A helical minibinder against a DnaD domain-containing protein

The starting design was a 72-residue minibinder, two helices behind a serine-rich tail, modelled against a DnaD domain-containing protein from Bacillota.

Target sequence: MKNKIYNEPYFDRIGWILENIEKSQLTSIEALVVLQLEHMQKNKIPFDLDVLARRCKVDVELIDLILESLRAKDYLCIEVQTSTIVYDLEGLFDHPETLATTDEEVFRIFEQEFGRPLSSTEIDKLIDWLKNAGAQFCIHALREAVMYRKLSFGYIDKVLSQWLKSGVTLEQLNEGRRNDDAND

Starting design: SSSSSSSSRRLRRRYRRRARLRRAARGGMRELQAIAKLFEEGGLSAEEAAELQEEFKFLAEEINAILRELRQ

Backbone model:
Amino acid sequence: MKNKIYNEPYFDRIGWILENIEKSQLTSIEALVVLQLEHMQKNKIPFDLDVLARRCKVDVELIDLILESLRAKDYLCIEVQTSTIVYDLEGLFDHPETLATTDEEVFRIFEQEFGRPLSSTEIDKLIDWLKNAGAQFCIHALREAVMYRKLSFGYIDKVLSQWLKSGVTLEQLNEGRRNDDAND
Amino acid sequence: SSSSSSSSRRLRRRYRRRARLRRAARGGMRELQAIAKLFEEGGLSAEEAAELQEEFKFLAEEINAILRELRQ
């Protein structure tokens, strides 16, 4: 039991979260959920999955996925105590920094962009992509689909196939958000 | 190729298992919230309140076990 600076009354926890999103593993929607959780805790609004989903303007299924992602990153702890559900964000305040992307993280990123759990066929397809192209290519292809508003497994498959056929490297993709502007 | 296929099956099984655990935790949390509302509304006999408190405790233990498993 050590006193943490972020538990002091004068500490601006919302401001800290806003300042530290960039260096964290938080996605944009995860950041919104974290901000809502902090606000609800400060205002003594009881934890409720349906309330949180409404406040974040997403389906409760997406809230489930986001909370699991936050727990997997060790940012969020949830526990049921004698008469209430309690949670804390100590992990985020203690260790905000980005970790390497795992295959499991790719699934969570896909779920968040599609706003739902993946179907059996989609799971199998993503596993195949992870095996043949790797996590970083999958994430780049997903971002391509979002950017061009063609968010589908069919389009992502075409993008990955074209990149692998053309010999596109991760260095090119990492460097060049601008490559799409210049060529395709 | 067969070791890739084995790794793929384990990853798929883990994904589906975690999805089931998430749904179970959500269902349990909603049930706890329903019990909590009954206490807030009042009108429970001493026997009814004791039974609901035991049910709450049982569910809480199950939900916390699920949440610990999901954390791994």

The binder's first helix lay across an acidic surface, pairing arginines with the target's Asp50, Asp64, Glu68, Glu104 and Asp124. Along that helix, Tyr15 lay against the target's Phe107, Glu111 and Ile123, Met29 against its Leu49 and Ile85, and Leu32 against its Val80. The second helix followed the target strand carrying Ile78 and Val80.

All structures and outcomes here were inferred from a prediction model, not measured. Each candidate was made from the best design so far, the incumbent, and compared with it.

1. Ser4Asp, Met29Glu and Leu70Val together were predicted to destabilize the complex severely. Previously, the tail's Ser4 had rested on the target's Lys131, Met29 had covered its Leu49 and Ile85, and Leu70 in the second helix had hardly reached it. The candidate could not be placed reliably, so its contacts were unknown. Forcing a carboxylate onto a hydrophobic patch was a plausible cause, although no mutation was isolated. The starting design remained the incumbent.

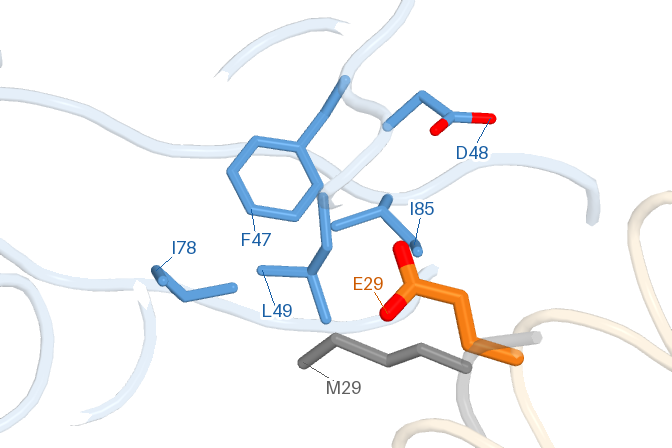
Met29Glu, overlaid on the earlier pose near the target's Phe47, Leu49 and Ile85, with the old side chain gray, the new one orange and target residues blue. Throughout, dashed lines are the polar contacts of just the one model drawn; the text goes by what most predictions agree on, which may be fewer bonds.

2. With Ala19Leu, in the first helix, the modelled interface improved. Alanine had made no consistent contact, whereas leucine reached the target's Pro117, whose nonpolar ring probably offered a good surface for the longer side chain. Elsewhere, the backbone of the binder's Leu67 gained a hydrogen bond to the target's Arg71, while the binder's own Arg71 came near that like charge. Leu19 was carried forward.

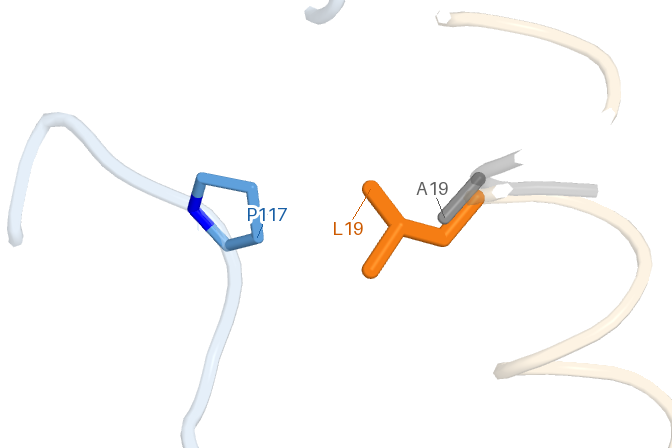
Ala19Leu beside the target's Pro117.

3. Ser8Gly and Phe56Trp were expected to enhance affinity. Position 8, early in the first helix, only grazed the target's Ile127 either way. In the second helix, tryptophan kept phenylalanine's contacts with the target's Val80, Thr82 and Ser83, added Thr84, and hydrogen-bonded to the backbone of Gln81 and Thr82. The binder's Leu32 also reached the target's Ile85. A larger ring with a hydrogen-bond donor seemed the likelier explanation, though it was not tested alone. Both mutations were kept.

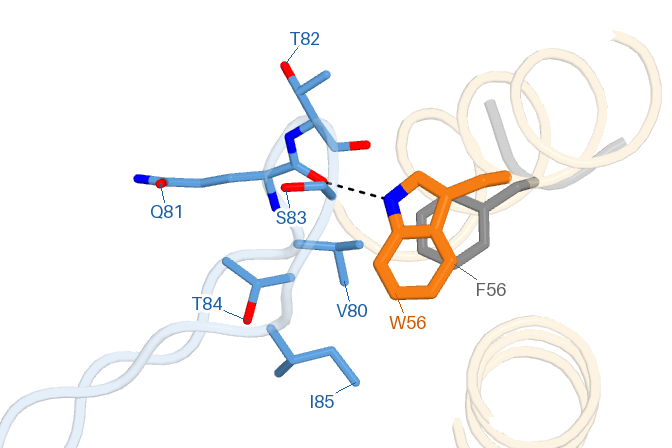
Phe56Trp with the target's Val80 through Ile85.

4. The candidate carrying Ile63Val and Arg71Lys, both in the second helix, scored above the incumbent. Valine touched the target's Val80 as isoleucine had. The binder's arginine had only brushed the target's Arg71, while lysine lay against that residue, hydrogen-bonded to its backbone and formed a salt bridge with the target's Asp74. These contacts did not establish which mutation helped, and the pair went forward together.

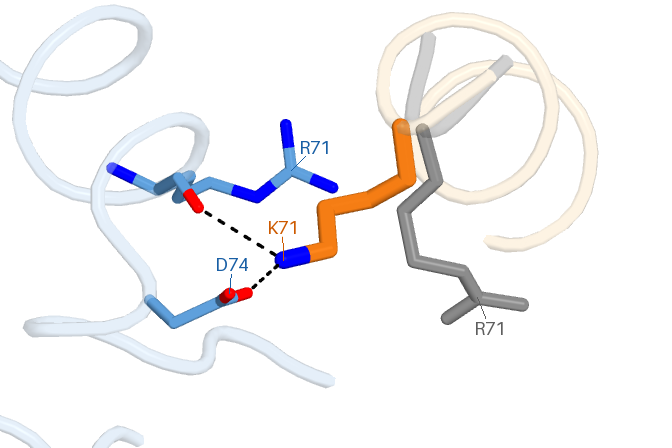
Binder mutation Arg71Lys with the target's Arg71 and Asp74.

5. Leu11Phe and Arg26Lys, in the first helix, left the modelled interface about as good as before. Leucine had touched the target's Ile127, and the broader phenylalanine added Glu104 and Phe107. Lysine stayed against the target's Leu49 and Asp64 but lost arginine's Asp64 salt bridge and Val60 contact. Gains and losses may have cancelled, or neither may have mattered much. The incumbent stood.

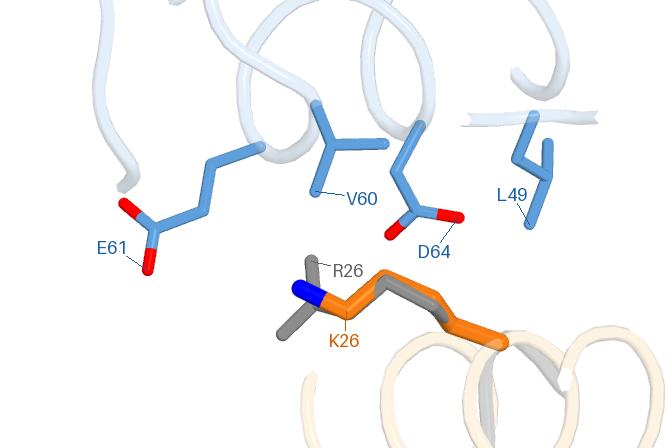
Arg26Lys among the target's Leu49, Val60, Glu61 and Asp64.

6. Combining Leu32Ala with Arg68Tyr was expected to reduce affinity sharply. Leucine in the first helix had bridged the target's Val80 and Ile85, and alanine held neither. Position 68 in the binder's second helix stayed at the fringe of the target's Arg71. The binder's Arg16 also lost a hydrogen bond to the target's Ser120. A gap in the hydrophobic packing was the most natural reading, although tyrosine could have contributed. Both mutations were discarded.

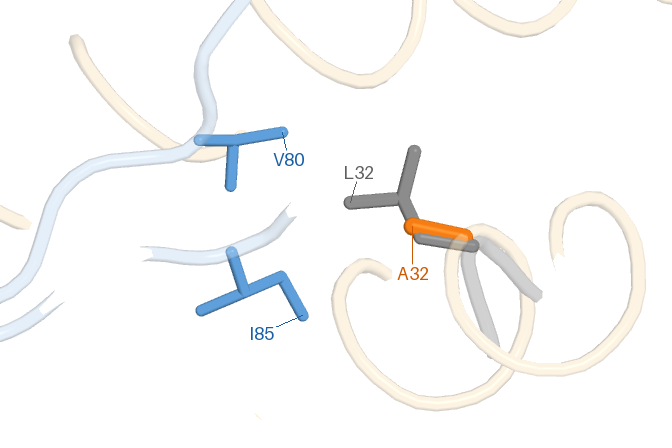
Leu32Ala facing the target's Val80 and Ile85.

7. Ser2Ala, in the tail, scored level with the incumbent. Serine had hydrogen-bonded to the target's Asp128, and alanine did so through its backbone while touching Asp128 and Lys131. The hydroxyl therefore appeared dispensable, but the swap offered no advantage and was not kept.

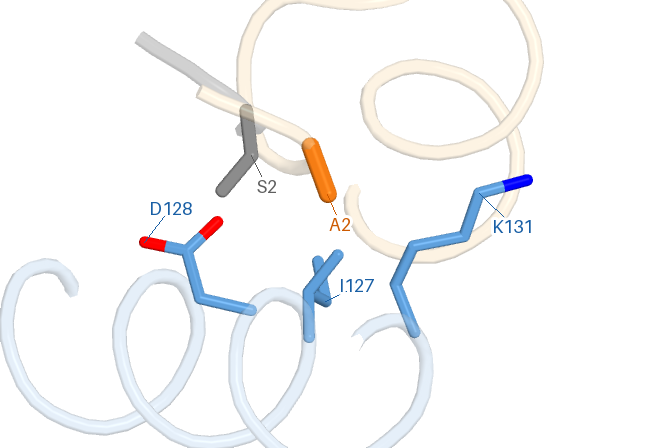
Ser2Ala near the target's Ile127, Asp128 and Lys131.

8. For Leu19Phe with Arg22Leu, both in the first helix, no real change in affinity was predicted. Phenylalanine sat on the target's Pro117 just as leucine had. At position 22, leucine retained contact with the target's Glu68 but gave up Leu65 and the salt bridge to Glu111. The binder's Arg18 picked up a bridge to Glu111, perhaps compensating. The incumbent was retained.

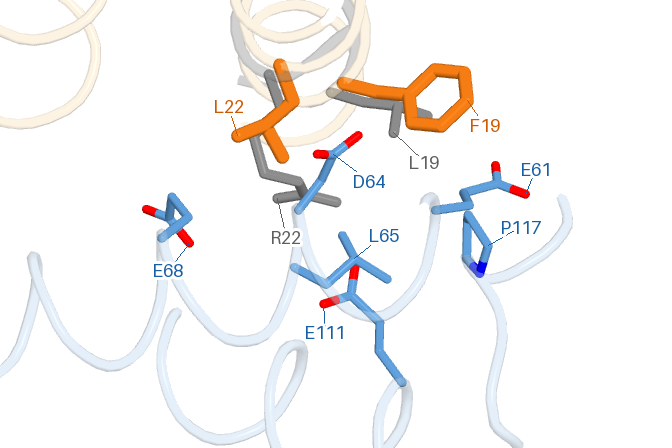
Arg22Leu and Leu19Phe with the target's Asp64, Leu65, Glu68, Glu111 and Pro117.

9. Ser3Ala neither raised nor lowered the predicted stability of the complex appreciably. Both residues rested on the target's Asp124, and the backbone at tail positions 2 and 3 gained hydrogen bonds to its Asp128. Such bonds may be worth little in a presumably flexible segment. The candidate was set aside.

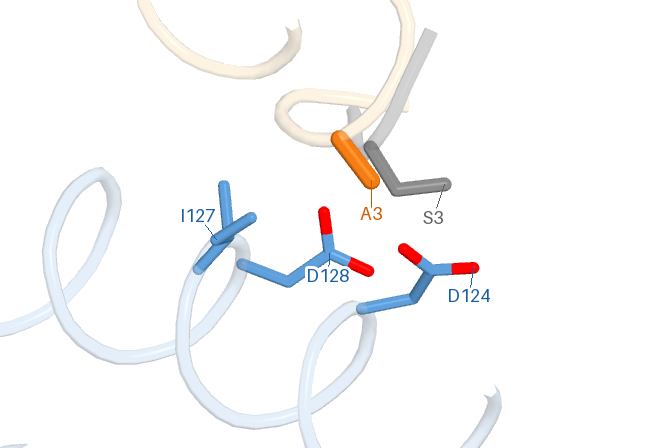
Ser3Ala near the target's Asp124, Ile127 and Asp128.

10. Ser3Ala, now joined by Ala25Phe and Ala36Arg, was predicted to stabilize the complex. Neither of the replaced first-helix alanines had engaged the target consistently. Phe25 now supplied a hydrophobic partner for the target's Leu49. Arg36 lay along the target's Pro46, hydrogen-bonded to the Phe47 backbone and paired its charge with Asp48. Ala3 behaved as it had alone, when it made no difference, so the gain probably came from Phe25, Arg36 or both. All three entered the incumbent.

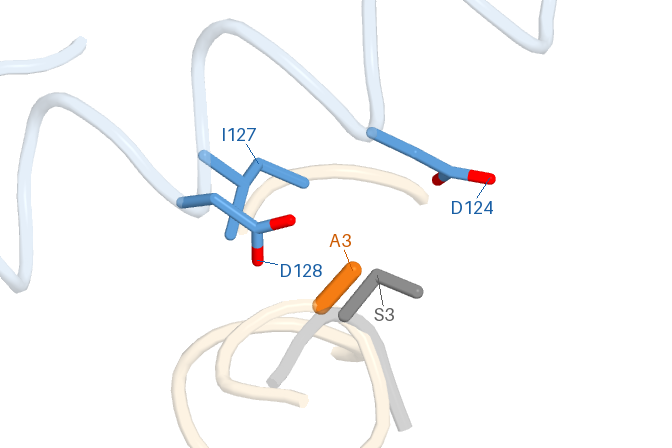
Ser3Ala with the target's Asp124, Ile127 and Asp128.

11. With Ser2Ala and Gln33Met, the modelled interface held steady. The tail's contacts at position 2 were unchanged. In the first helix, glutamine had hydrogen-bonded to the target's Asp48 and the Leu49 backbone, while methionine instead nestled against Phe47, Asp48 and Ile85. This border between polar and hydrophobic surface apparently accepted either chemistry. Neither mutation was adopted.

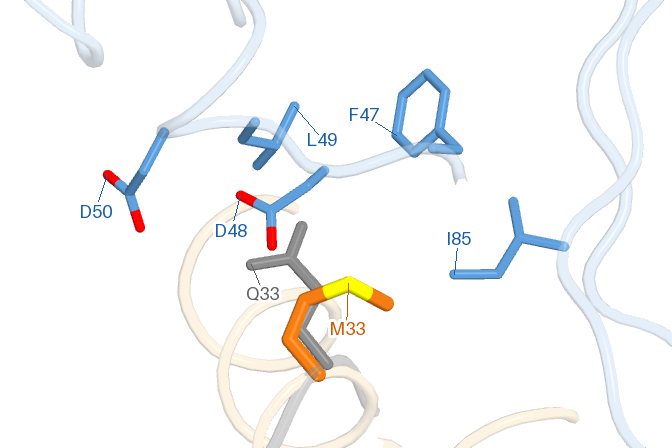
Gln33Met among the target's Phe47, Asp48, Leu49, Asp50 and Ile85.

12. Pairing Ser2Ala with Arg30Gln gave essentially the same predicted affinity. Alanine again matched serine at the target's Asp128 and Lys131. In the first helix, Arg30's salt bridge to the target's Asp50 became a hydrogen bond from glutamine, and the binder's Gln33 added another. Neutral donors seemed sufficient for this carboxylate, and the incumbent stayed.

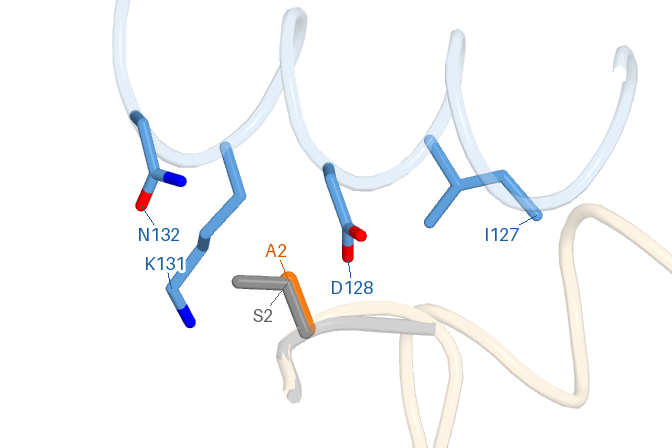
Ser2Ala beside the target's Asp128, Lys131 and Asn132.

13. Met29Val scored on a par with the incumbent. The shorter first-helix side chain kept the target's Phe47 and Leu49 but lost Ile85, which the binder's Leu32 now touched. Alongside the earlier candidate containing Glu29, this suggested that nonpolar character mattered more here than length. Methionine was retained.

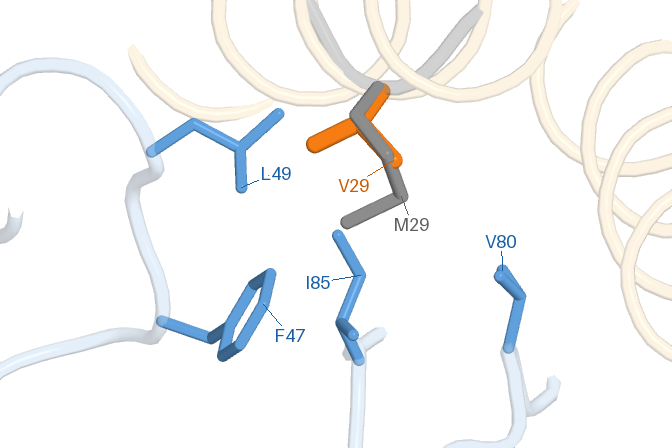
Met29Val with the target's Phe47, Leu49, Val80 and Ile85.

14. Ser2Ala plus Leu70Met was not expected to shift affinity noticeably. Position 2 kept its contacts, and near the end of the second helix methionine leaned on the target's Glu68 as leucine had. One nonpolar chain probably served as well as another beside that acidic residue. The incumbent was unchanged.

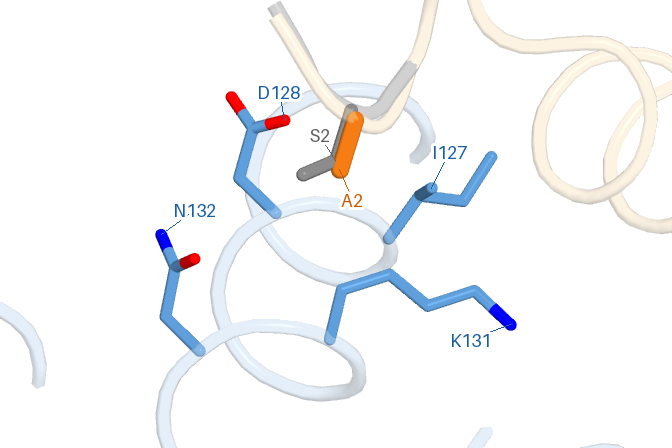
Ser2Ala with the target's Ile127, Asp128, Lys131 and Asn132.

15. Arg14Glu, a charge reversal in the first helix, made little difference to the predicted stability. A salt bridge with the target's Glu104 gave way to two nearby negative charges. The contacts did not explain this tolerance, though exposure to water can soften such interactions. Arginine stayed.

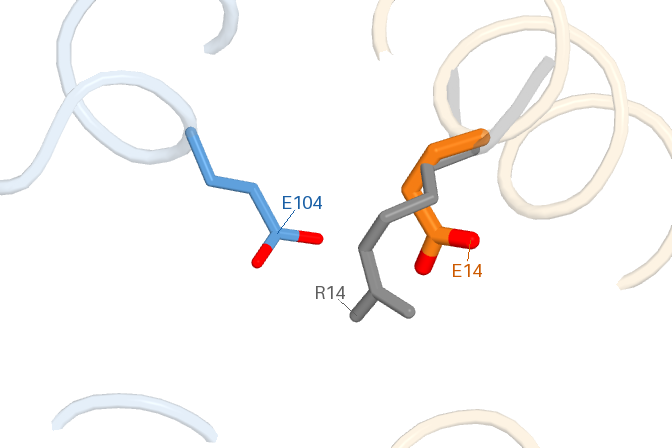
Arg14Glu opposite the target's Glu104.

16. After Lys71Gly, at the end of the second helix, the modelled interface was no better and no worse. Glycine lost the salt bridge to the target's Asp74 and the hydrogen bond to its Arg71, which it scarcely touched. Lysine's contacts thus seemed unnecessary, and the fourth candidate's gain may instead have come from Val63 or from removing arginine. The incumbent held.

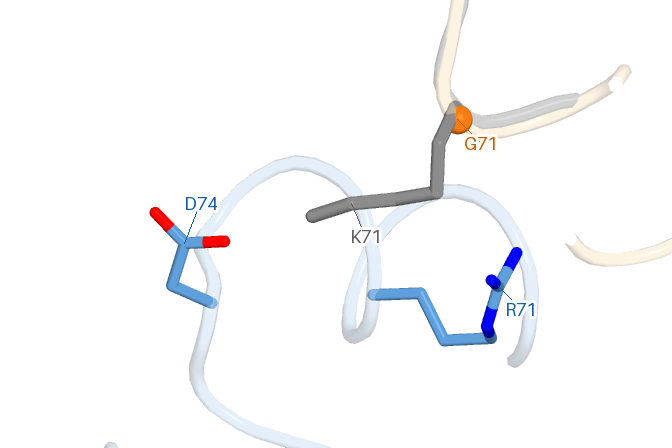
Binder mutation Lys71Gly by the target's Arg71 and Asp74.

The best design was the tenth candidate, which scored far above the start and had a confidently predicted interface. It carried Ser3Ala, Ser8Gly, Ala19Leu, Ala25Phe, Ala36Arg, Phe56Trp, Ile63Val and Arg71Lys.

Final design: SSASSSSGRRLRRRYRRRLRLRRAFRGGMRELQAIRKLFEEGGLSAEEAAELQEEWKFLAEEVNAILRELKQ

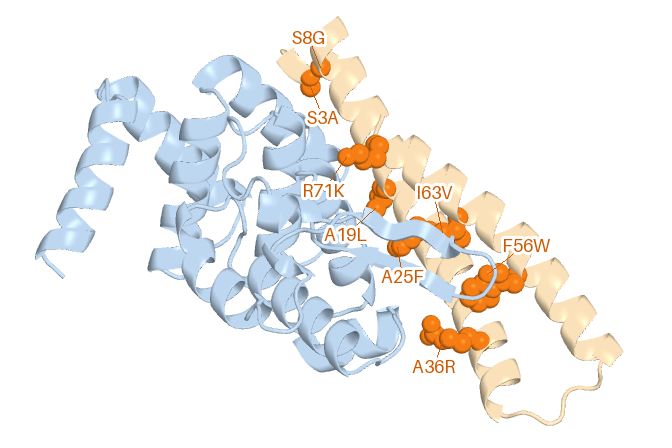
The final complex, with the target pale blue, the binder pale orange and side chains that differ from the start as orange spheres.

What the predictions favored was hydrophobic coverage of the target's Leu49, Val80 and Ile85, edged with polar contacts. On the binder, that meant leucine at position 32, methionine or valine at 29, and tryptophan at 56, reaching the target backbone at Gln81 and Thr82. Phenylalanine at 25 and arginine at 36 extended this patch, though their shares were never separated. A large nonpolar residue at binder position 19, over the target's Pro117, was the one gain traced to a single mutation. The binder's Tyr15, Ala60 and Asn64 kept their contacts but were never varied.

The salt bridges from binder positions 14, 22, 26, 30 and 71 each appeared dispensable, and serine and alanine were interchangeable at 2 and 3. The predictions argued most strongly against acidic charge at binder position 29 and shrinking Leu32, with the caveat that each was seen only alongside other mutations.